# Side-chain swaps in a minibinder against a Staphylococcus spore coat protein

The target was a spore coat protein from Staphylococcus.

Target sequence: MILKSLNHVLYYRPSNKITEYELLTKYNPKFINRKCNLIQNQINEMYYLNQSHMTCDEVRGVVAVSYPIDKLVEWIIENKENLQKYKDRSKVNINILKEIISKYSKSDQIAIMTYMNSNGRFRPTQLIDRLCEDIFERTNQKRGQRFKEQERKRILSIMRMRKPINTMNKTKGA

Starting binder: SEDLDMFLDLIIDSLKRELDQPEPDPDEVLEIIEDLRPFLANPPIAALVYKKIDEIENEKIKKIVRELVDKLVEEIKKNQ

Structure prediction before any mutation:
Amino acid sequence: MILKSLNHVLYYRPSNKITEYELLTKYNPKFINRKCNLIQNQINEMYYLNQSHMTCDEVRGVVAVSYPIDKLVEWIIENKENLQKYKDRSKVNINILKEIISKYSKSDQIAIMTYMNSNGRFRPTQLIDRLCEDIFERTNQKRGQRFKEQERKRILSIMRMRKPINTMNKTKGA
Amino acid sequence: SEDLDMFLDLIIDSLKRELDQPEPDPDEVLEIIEDLRPFLANPPIAALVYKKIDEIENEKIKKIVRELVDKLVEEIKKNQ
């Protein structure tokens, strides 16, 4: 919904496959683990730093940190819960990937894992395109509905361009 | 850290690539932006994100990314 308030910037693009970004981030254990580690390190760093601030400036006694201790604790708990939700969702995504590729040949499964471990550097193009389509069909009914609607609009736009009343965008598309 | 810096570069570069398409996918843009959310609650890291946004050469893309990140930061502040 945020993006629709910027309607001059973004248009729907028809799609029947997930993007390579989604494949390499939501379905790649290496990316998931790196993101988890970064989030955990952030949580640890903030907790440690606030404890240090609570003990500084001893000339006048203990100086209270800028955050109330209750809000700091709430922040930490919330972020740990969100990290756990991310881990749980990531396990679901990895299982979806495994179920889909189990129907592929052993050679294709190895190629997909090589692609994932190389963060997309070794890209078997047709195999990755098929994988992106298969994941999309499994996971994205709402985007699939938007894809069908966009194709219908595109076809209707082409039909209207055969009746040239307005020359701007319609003639450029033909 | 260097690891964090490289991770943020990946996210920003992915945003630039998608927004540079003739018809960017808003669901893709939202997916990429959401990878920043866990880090924007940390003011030093949020500052690093804004610094990387300022380095974007394409002014149209820069404005879009800044607006999206600003909205995420506002959402995070509402929960603080």

All structures and outcomes below are computed predictions, and none was measured in a laboratory.

Step 1. Swapping binder Leu68 to Met weakened predicted binding. From helix 4, the leucine had rested against target Leu3. The variant could not be placed reliably, so any advantage of a branched side chain over flexible methionine remained an inference. Leu68 stayed.

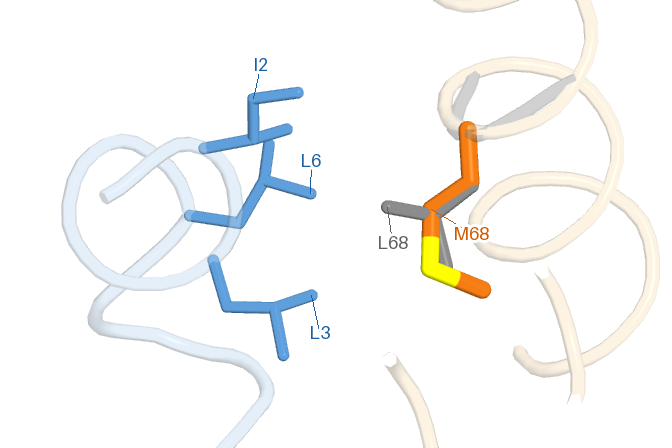
Leu68 to Met near target Ile2, Leu3 and Leu6, with the variant laid onto the earlier pose (old side chain gray, new one orange, target residues blue). Each close-up shows one of several predicted models, with close polar atoms joined by dashes; a bond that most other predictions lack is treated as absent in the text.

Step 2. Phe39 to Trp was predicted to be very harmful. The phenylalanine, in helix 2, had lain against target Leu38 and Ile39. No dependable pose emerged with tryptophan, perhaps because its larger ring did not fit this hydrophobic patch. The swap was dropped.

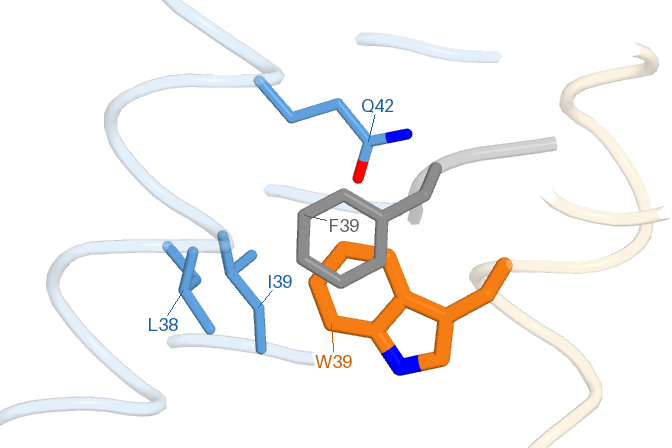
Phe39 to Trp, with target Leu38, Ile39 and Gln42.

Step 3. With Ile32 to Val and Asp35 to Asn, predicted binding was much weaker. Both helix 2 residues had engaged target Tyr21, the isoleucine by packing and the aspartate by a hydrogen bond. Asp35 had also formed a salt bridge with target Lys35, which neutral asparagine cannot do. The variant's placement was uncertain, neither swap could be blamed alone, and both were discarded.

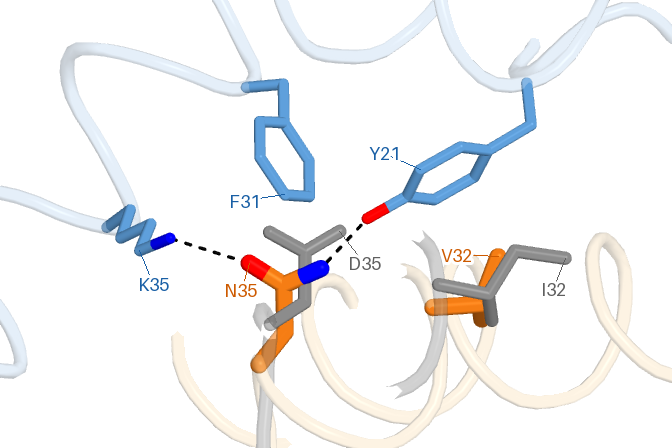
Ile32 to Val and Asp35 to Asn, with target Tyr21, Phe31 and Lys35.

Step 4. Gln80 to Met made predicted binding much stronger. The binder's terminal glutamine had only grazed target Lys71 and Trp75, whereas methionine nestled against target Tyr67, Leu72 and Trp75. A flexible, nonpolar side chain probably suited this largely aromatic surface better than an amide. The pose also shifted, bringing binder Phe39 against target Gln42 while binder Pro38 and Ile45 lost some packing. This variant became the working design.

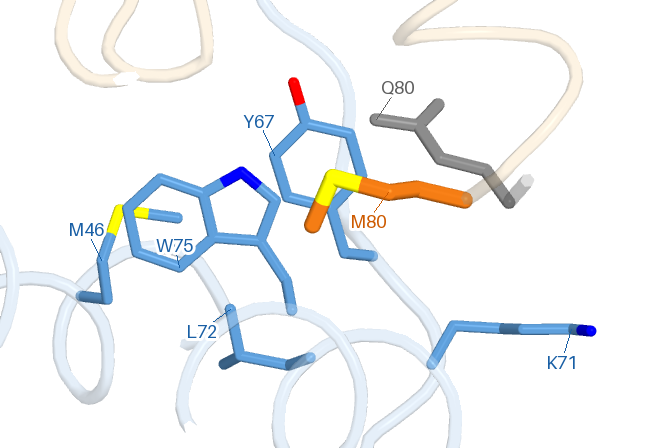
Gln80 to Met, with target Met46, Tyr67, Lys71, Leu72 and Trp75.

Step 5. Leu4 to Ala together with Pro26 to Gly was predicted to be strongly harmful. In the shifted pose, Ala4 in helix 1 met target Leu38, which the leucine had only brushed. Pro26 in helix 2, however, had sat against target Leu3, Leu10 and Tyr12, and glycine merely skimmed target Leu6. Losing that packing was a plausible cause, though it was not tested separately. Neither swap was kept.

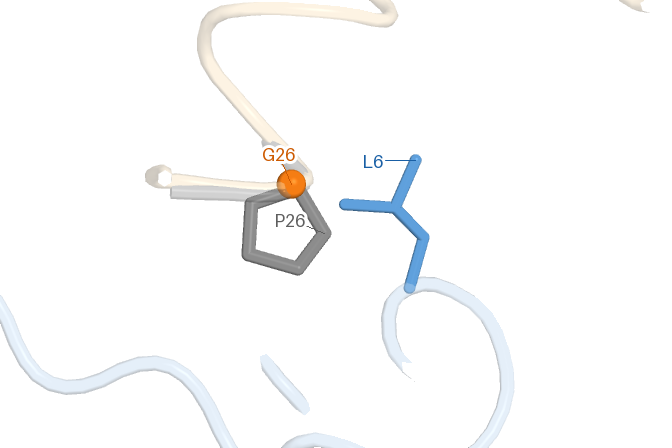
Pro26 to Gly near target Leu6, with the old binder laid onto the new pose.

Step 6. Arg17 to Tyr and Asp54 to Trp sharply weakened predicted binding. Arg17 in helix 1 had been near the like charge of target Arg123, while Asp54 in helix 3 had no stable partner on the target. Neither new ring found one, and the pose moved. The contacts did not explain so large a loss, and the pair was rejected.

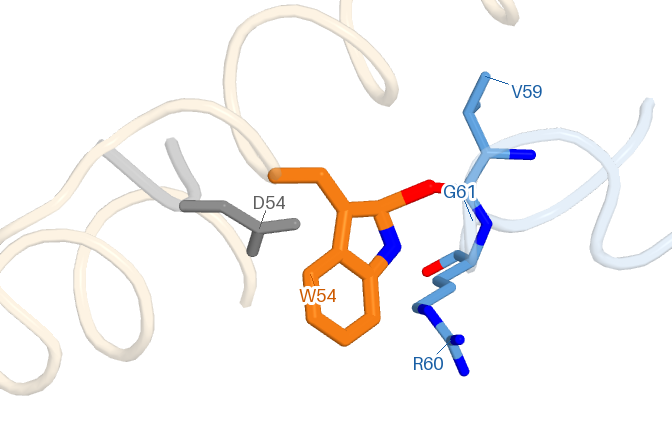
Asp54 to Trp, with target Val59, Arg60 and Gly61.

Step 7. Predicted binding was far weaker after Pro38 to Phe. The helix 2 proline had made only light contact, whereas phenylalanine pressed against target Ile39, Gln42, Ile43 and Asn79. The binder shifted, parting its Leu30 from target Ile2 and its Met80 from target Leu72. The ring may have gained local packing at the expense of the overall fit, and Pro38 was retained.

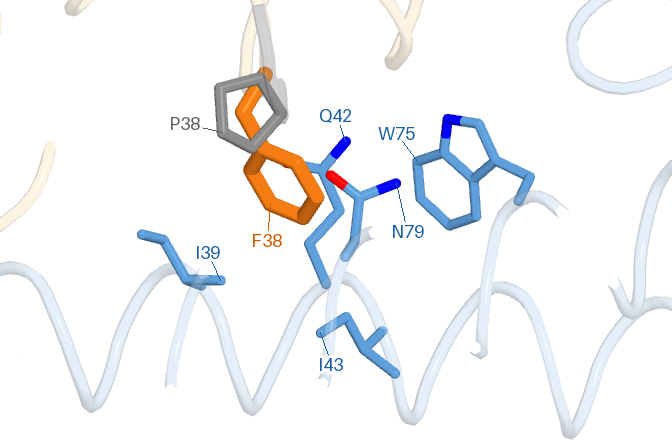
Pro38 to Phe, with target Ile39, Gln42, Ile43, Trp75 and Asn79.

Step 8. Glu31 to Tyr was predicted to be harmless, with no clear benefit. The helix 2 glutamate had formed a salt bridge with target Lys26 but lay near the like-charged target Glu22. Tyrosine instead packed against target Tyr21 and Lys26 and hydrogen-bonded to target Thr25. Gains and losses apparently balanced, and the working design was unchanged.

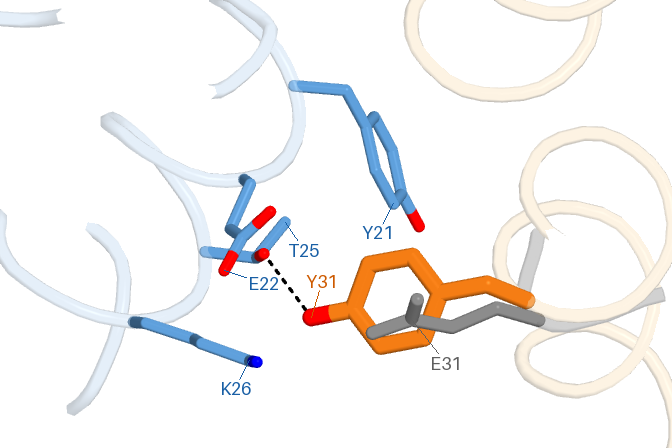
Glu31 to Tyr, with target Tyr21, Glu22, Thr25 and Lys26.

Step 9. Pro26 to Lys with Lys71 to Glu strengthened predicted binding. Lys26 kept the contact with target Leu10, gave up target Leu3 and Tyr12, and hydrogen-bonded to target Asn7. It also bonded backbone to backbone with target Tyr11, as did binder Pro24, while binder Asp25 bonded to the backbone of target Arg13. In helix 4, Glu71 traded lysine's contact with target Ile2 for packing on target Leu3 and a hydrogen bond to target Ser5. The new bonds may have secured this end of the interface, but the credit could not be divided. Both swaps were carried forward.

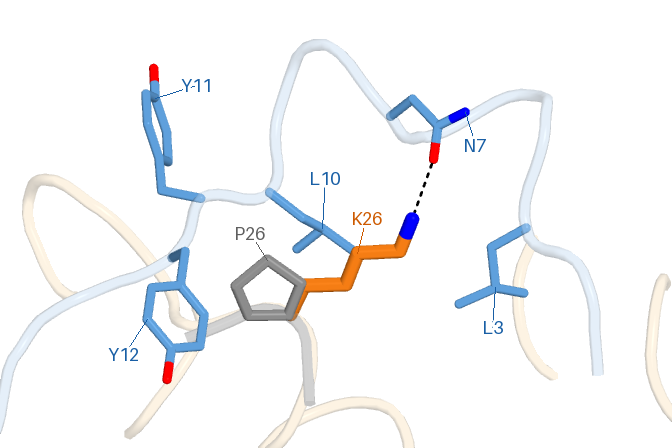
Pro26 to Lys, with target Leu3, Asn7, Leu10, Tyr11 and Tyr12.

Step 10. Leu10 to Phe and Glu31 to Met were jointly predicted to be helpful. In helix 1, Phe10 kept leucine's contacts with target Tyr21 and Phe31 and also reached target Thr25 and Asn119. Met31 gave up the salt bridge and the nearby repulsion, lying against target Tyr21, Glu22 and Lys26. Binder Ile11 joined in on target Tyr21 and Phe31. Fuller cover of these rings probably outweighed losses elsewhere, including Met80's contact with target Leu72. The pair entered the working design.

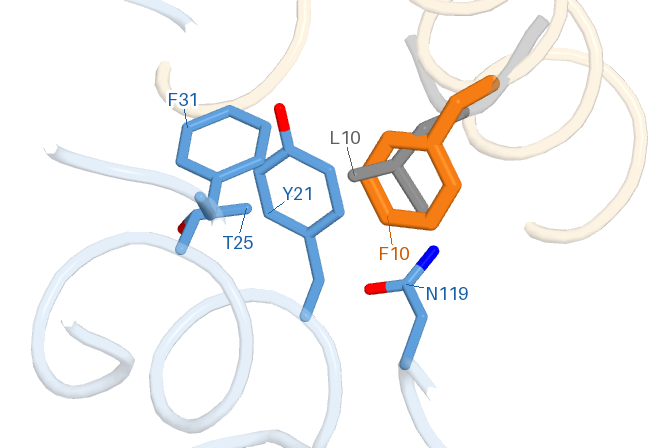
Leu10 to Phe, with target Tyr21, Thr25, Phe31 and Asn119.

Step 11. Asn42 to His and Glu71 to Gln left predicted binding about the same. The histidine, in a loop, lost asparagine's hydrogen bond to target Gln42 but still packed there and added target Trp75. Gln71 matched what glutamate did in the working design, touching target Ile2 and bonding to the backbone of target Leu3, so the charge seemed dispensable. Neither swap was adopted.

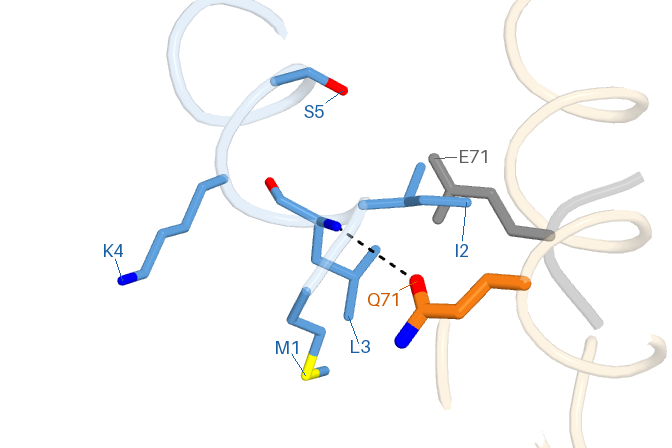
Glu71 to Gln, with target Met1, Ile2, Leu3, Lys4 and Ser5.

Step 12. Glu23 to Ile plus Ile64 to Leu was predicted to be roughly neutral. Loop residue 23 lost its packing on target Tyr11 but kept its bond to target Arg13, made through the binder's backbone. In helix 4, Leu64 held target Leu6 and released target Val9. New bonds from binder Glu71 to the target backbone may have compensated. The working design stood.

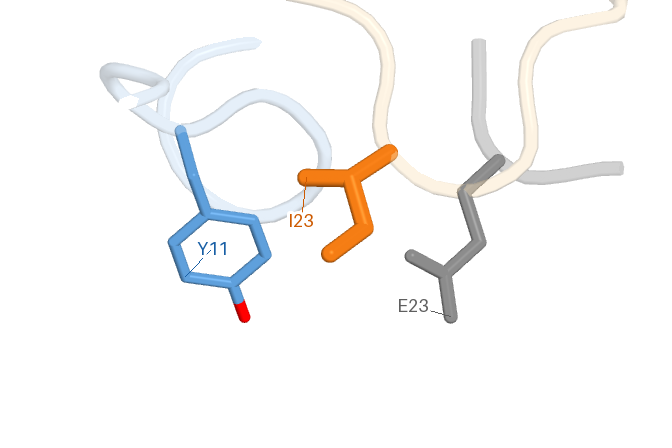
Glu23 to Ile, with target Tyr11.

Step 13. Predicted binding hardly changed with Glu67 to Gly and Glu71 to Phe, both in helix 4. Glycine lost the contact with target Leu6. Phenylalanine gave up a hydrogen bond but spread across target Met1, Ile2 and Leu3, suggesting that this edge accepted nonpolar as well as polar partners. The swaps were not kept.

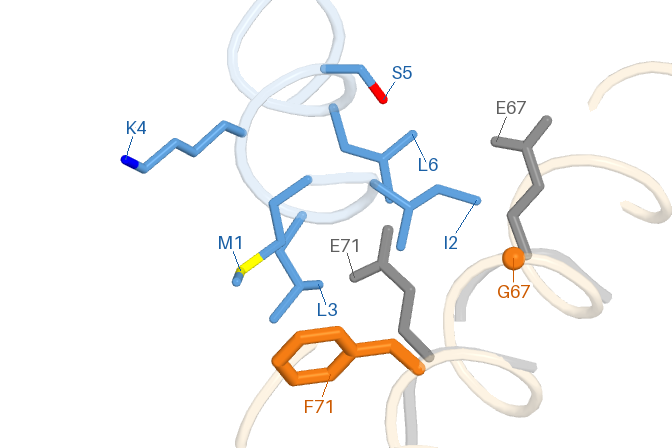
Glu67 to Gly and Glu71 to Phe, with target Met1, Ile2, Leu3, Lys4, Ser5 and Leu6.

Step 14. Ile32 to Phe combined with Glu75 to Trp was predicted to be very harmful. Phe32 still met target Tyr21, and Trp75 in helix 4 reached target Met1, where glutamate had only brushed target Ile2. However, the pose changed: binder Ile11 left target Tyr21 and Phe31, Pro24 lost its backbone bond, and Glu28 approached the like-charged target Glu22. Crowding at Tyr21 was one possible cause. Both swaps were rejected.

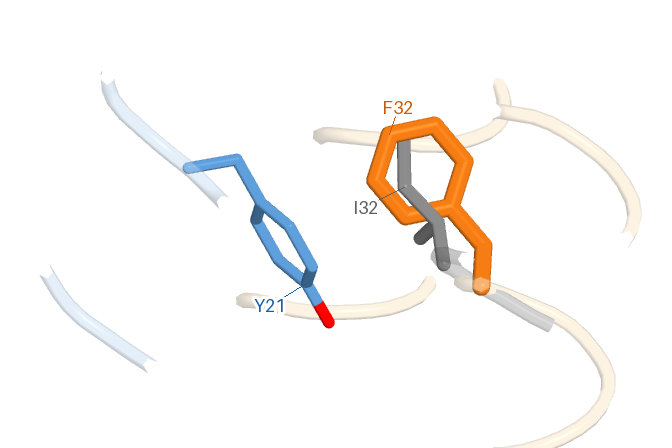
Ile32 to Phe, with target Tyr21.

Step 15. Phe10 to Leu and Glu18 to Phe, both in helix 1, gave weaker predicted binding. Leu10 held only target Phe31, and Phe18 exchanged a salt bridge with target Arg13 for packing on target Thr19. Either loss could have mattered, and the working design was retained.

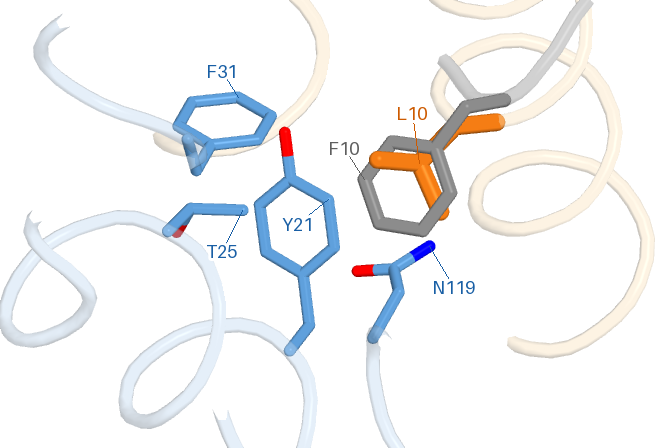
Phe10 to Leu, with target Tyr21, Thr25, Phe31 and Asn119.

The best design came from step 10 and carried Leu10 to Phe, Pro26 to Lys, Glu31 to Met, Lys71 to Glu and Gln80 to Met. Its interface was modelled with confidence, and its predicted binding was much stronger than that of the starting binder.

Final binder: SEDLDMFLDFIIDSLKRELDQPEPDKDEVLMIIEDLRPFLANPPIAALVYKKIDEIENEKIKKIVRELVDELVEEIKKNM

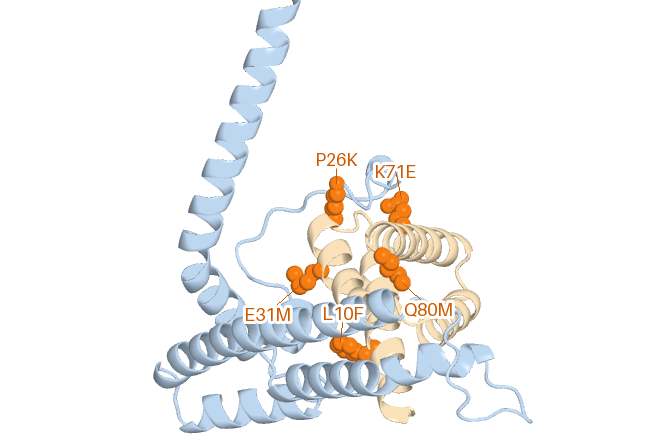
The final complex, with the target pale blue, the binder pale orange and the side chains that differ from the start as orange spheres.

Overall, the predictions favored nonpolar cover of target Tyr21 and Phe31 by binder Phe7, Phe10, Ile11, Met31 and Ile32. They also favored Phe39 against target Leu38 and Ile39, Leu68 against target Leu3 and Leu6, and methionine at position 80 beside target Trp75, the only gain traced to a single swap. The preferred polar contacts joined binder Asp35 to target Tyr21 and Lys35, binder Glu18 to target Arg13, and binder residues 23 to 26 to target Asn7, Tyr11 and Arg13, largely through backbone bonds. Binder position 71 appeared tolerant of acidic, neutral polar and aromatic side chains.

The predictions disfavored larger rings at binder positions 38 and 39 and methionine at 68. On the less direct evidence of paired swaps, they also argued against resizing Ile32, removing the acids at 18 and 35, placing glycine at 26, and adding aromatics at 17 and 54, where they found no partner.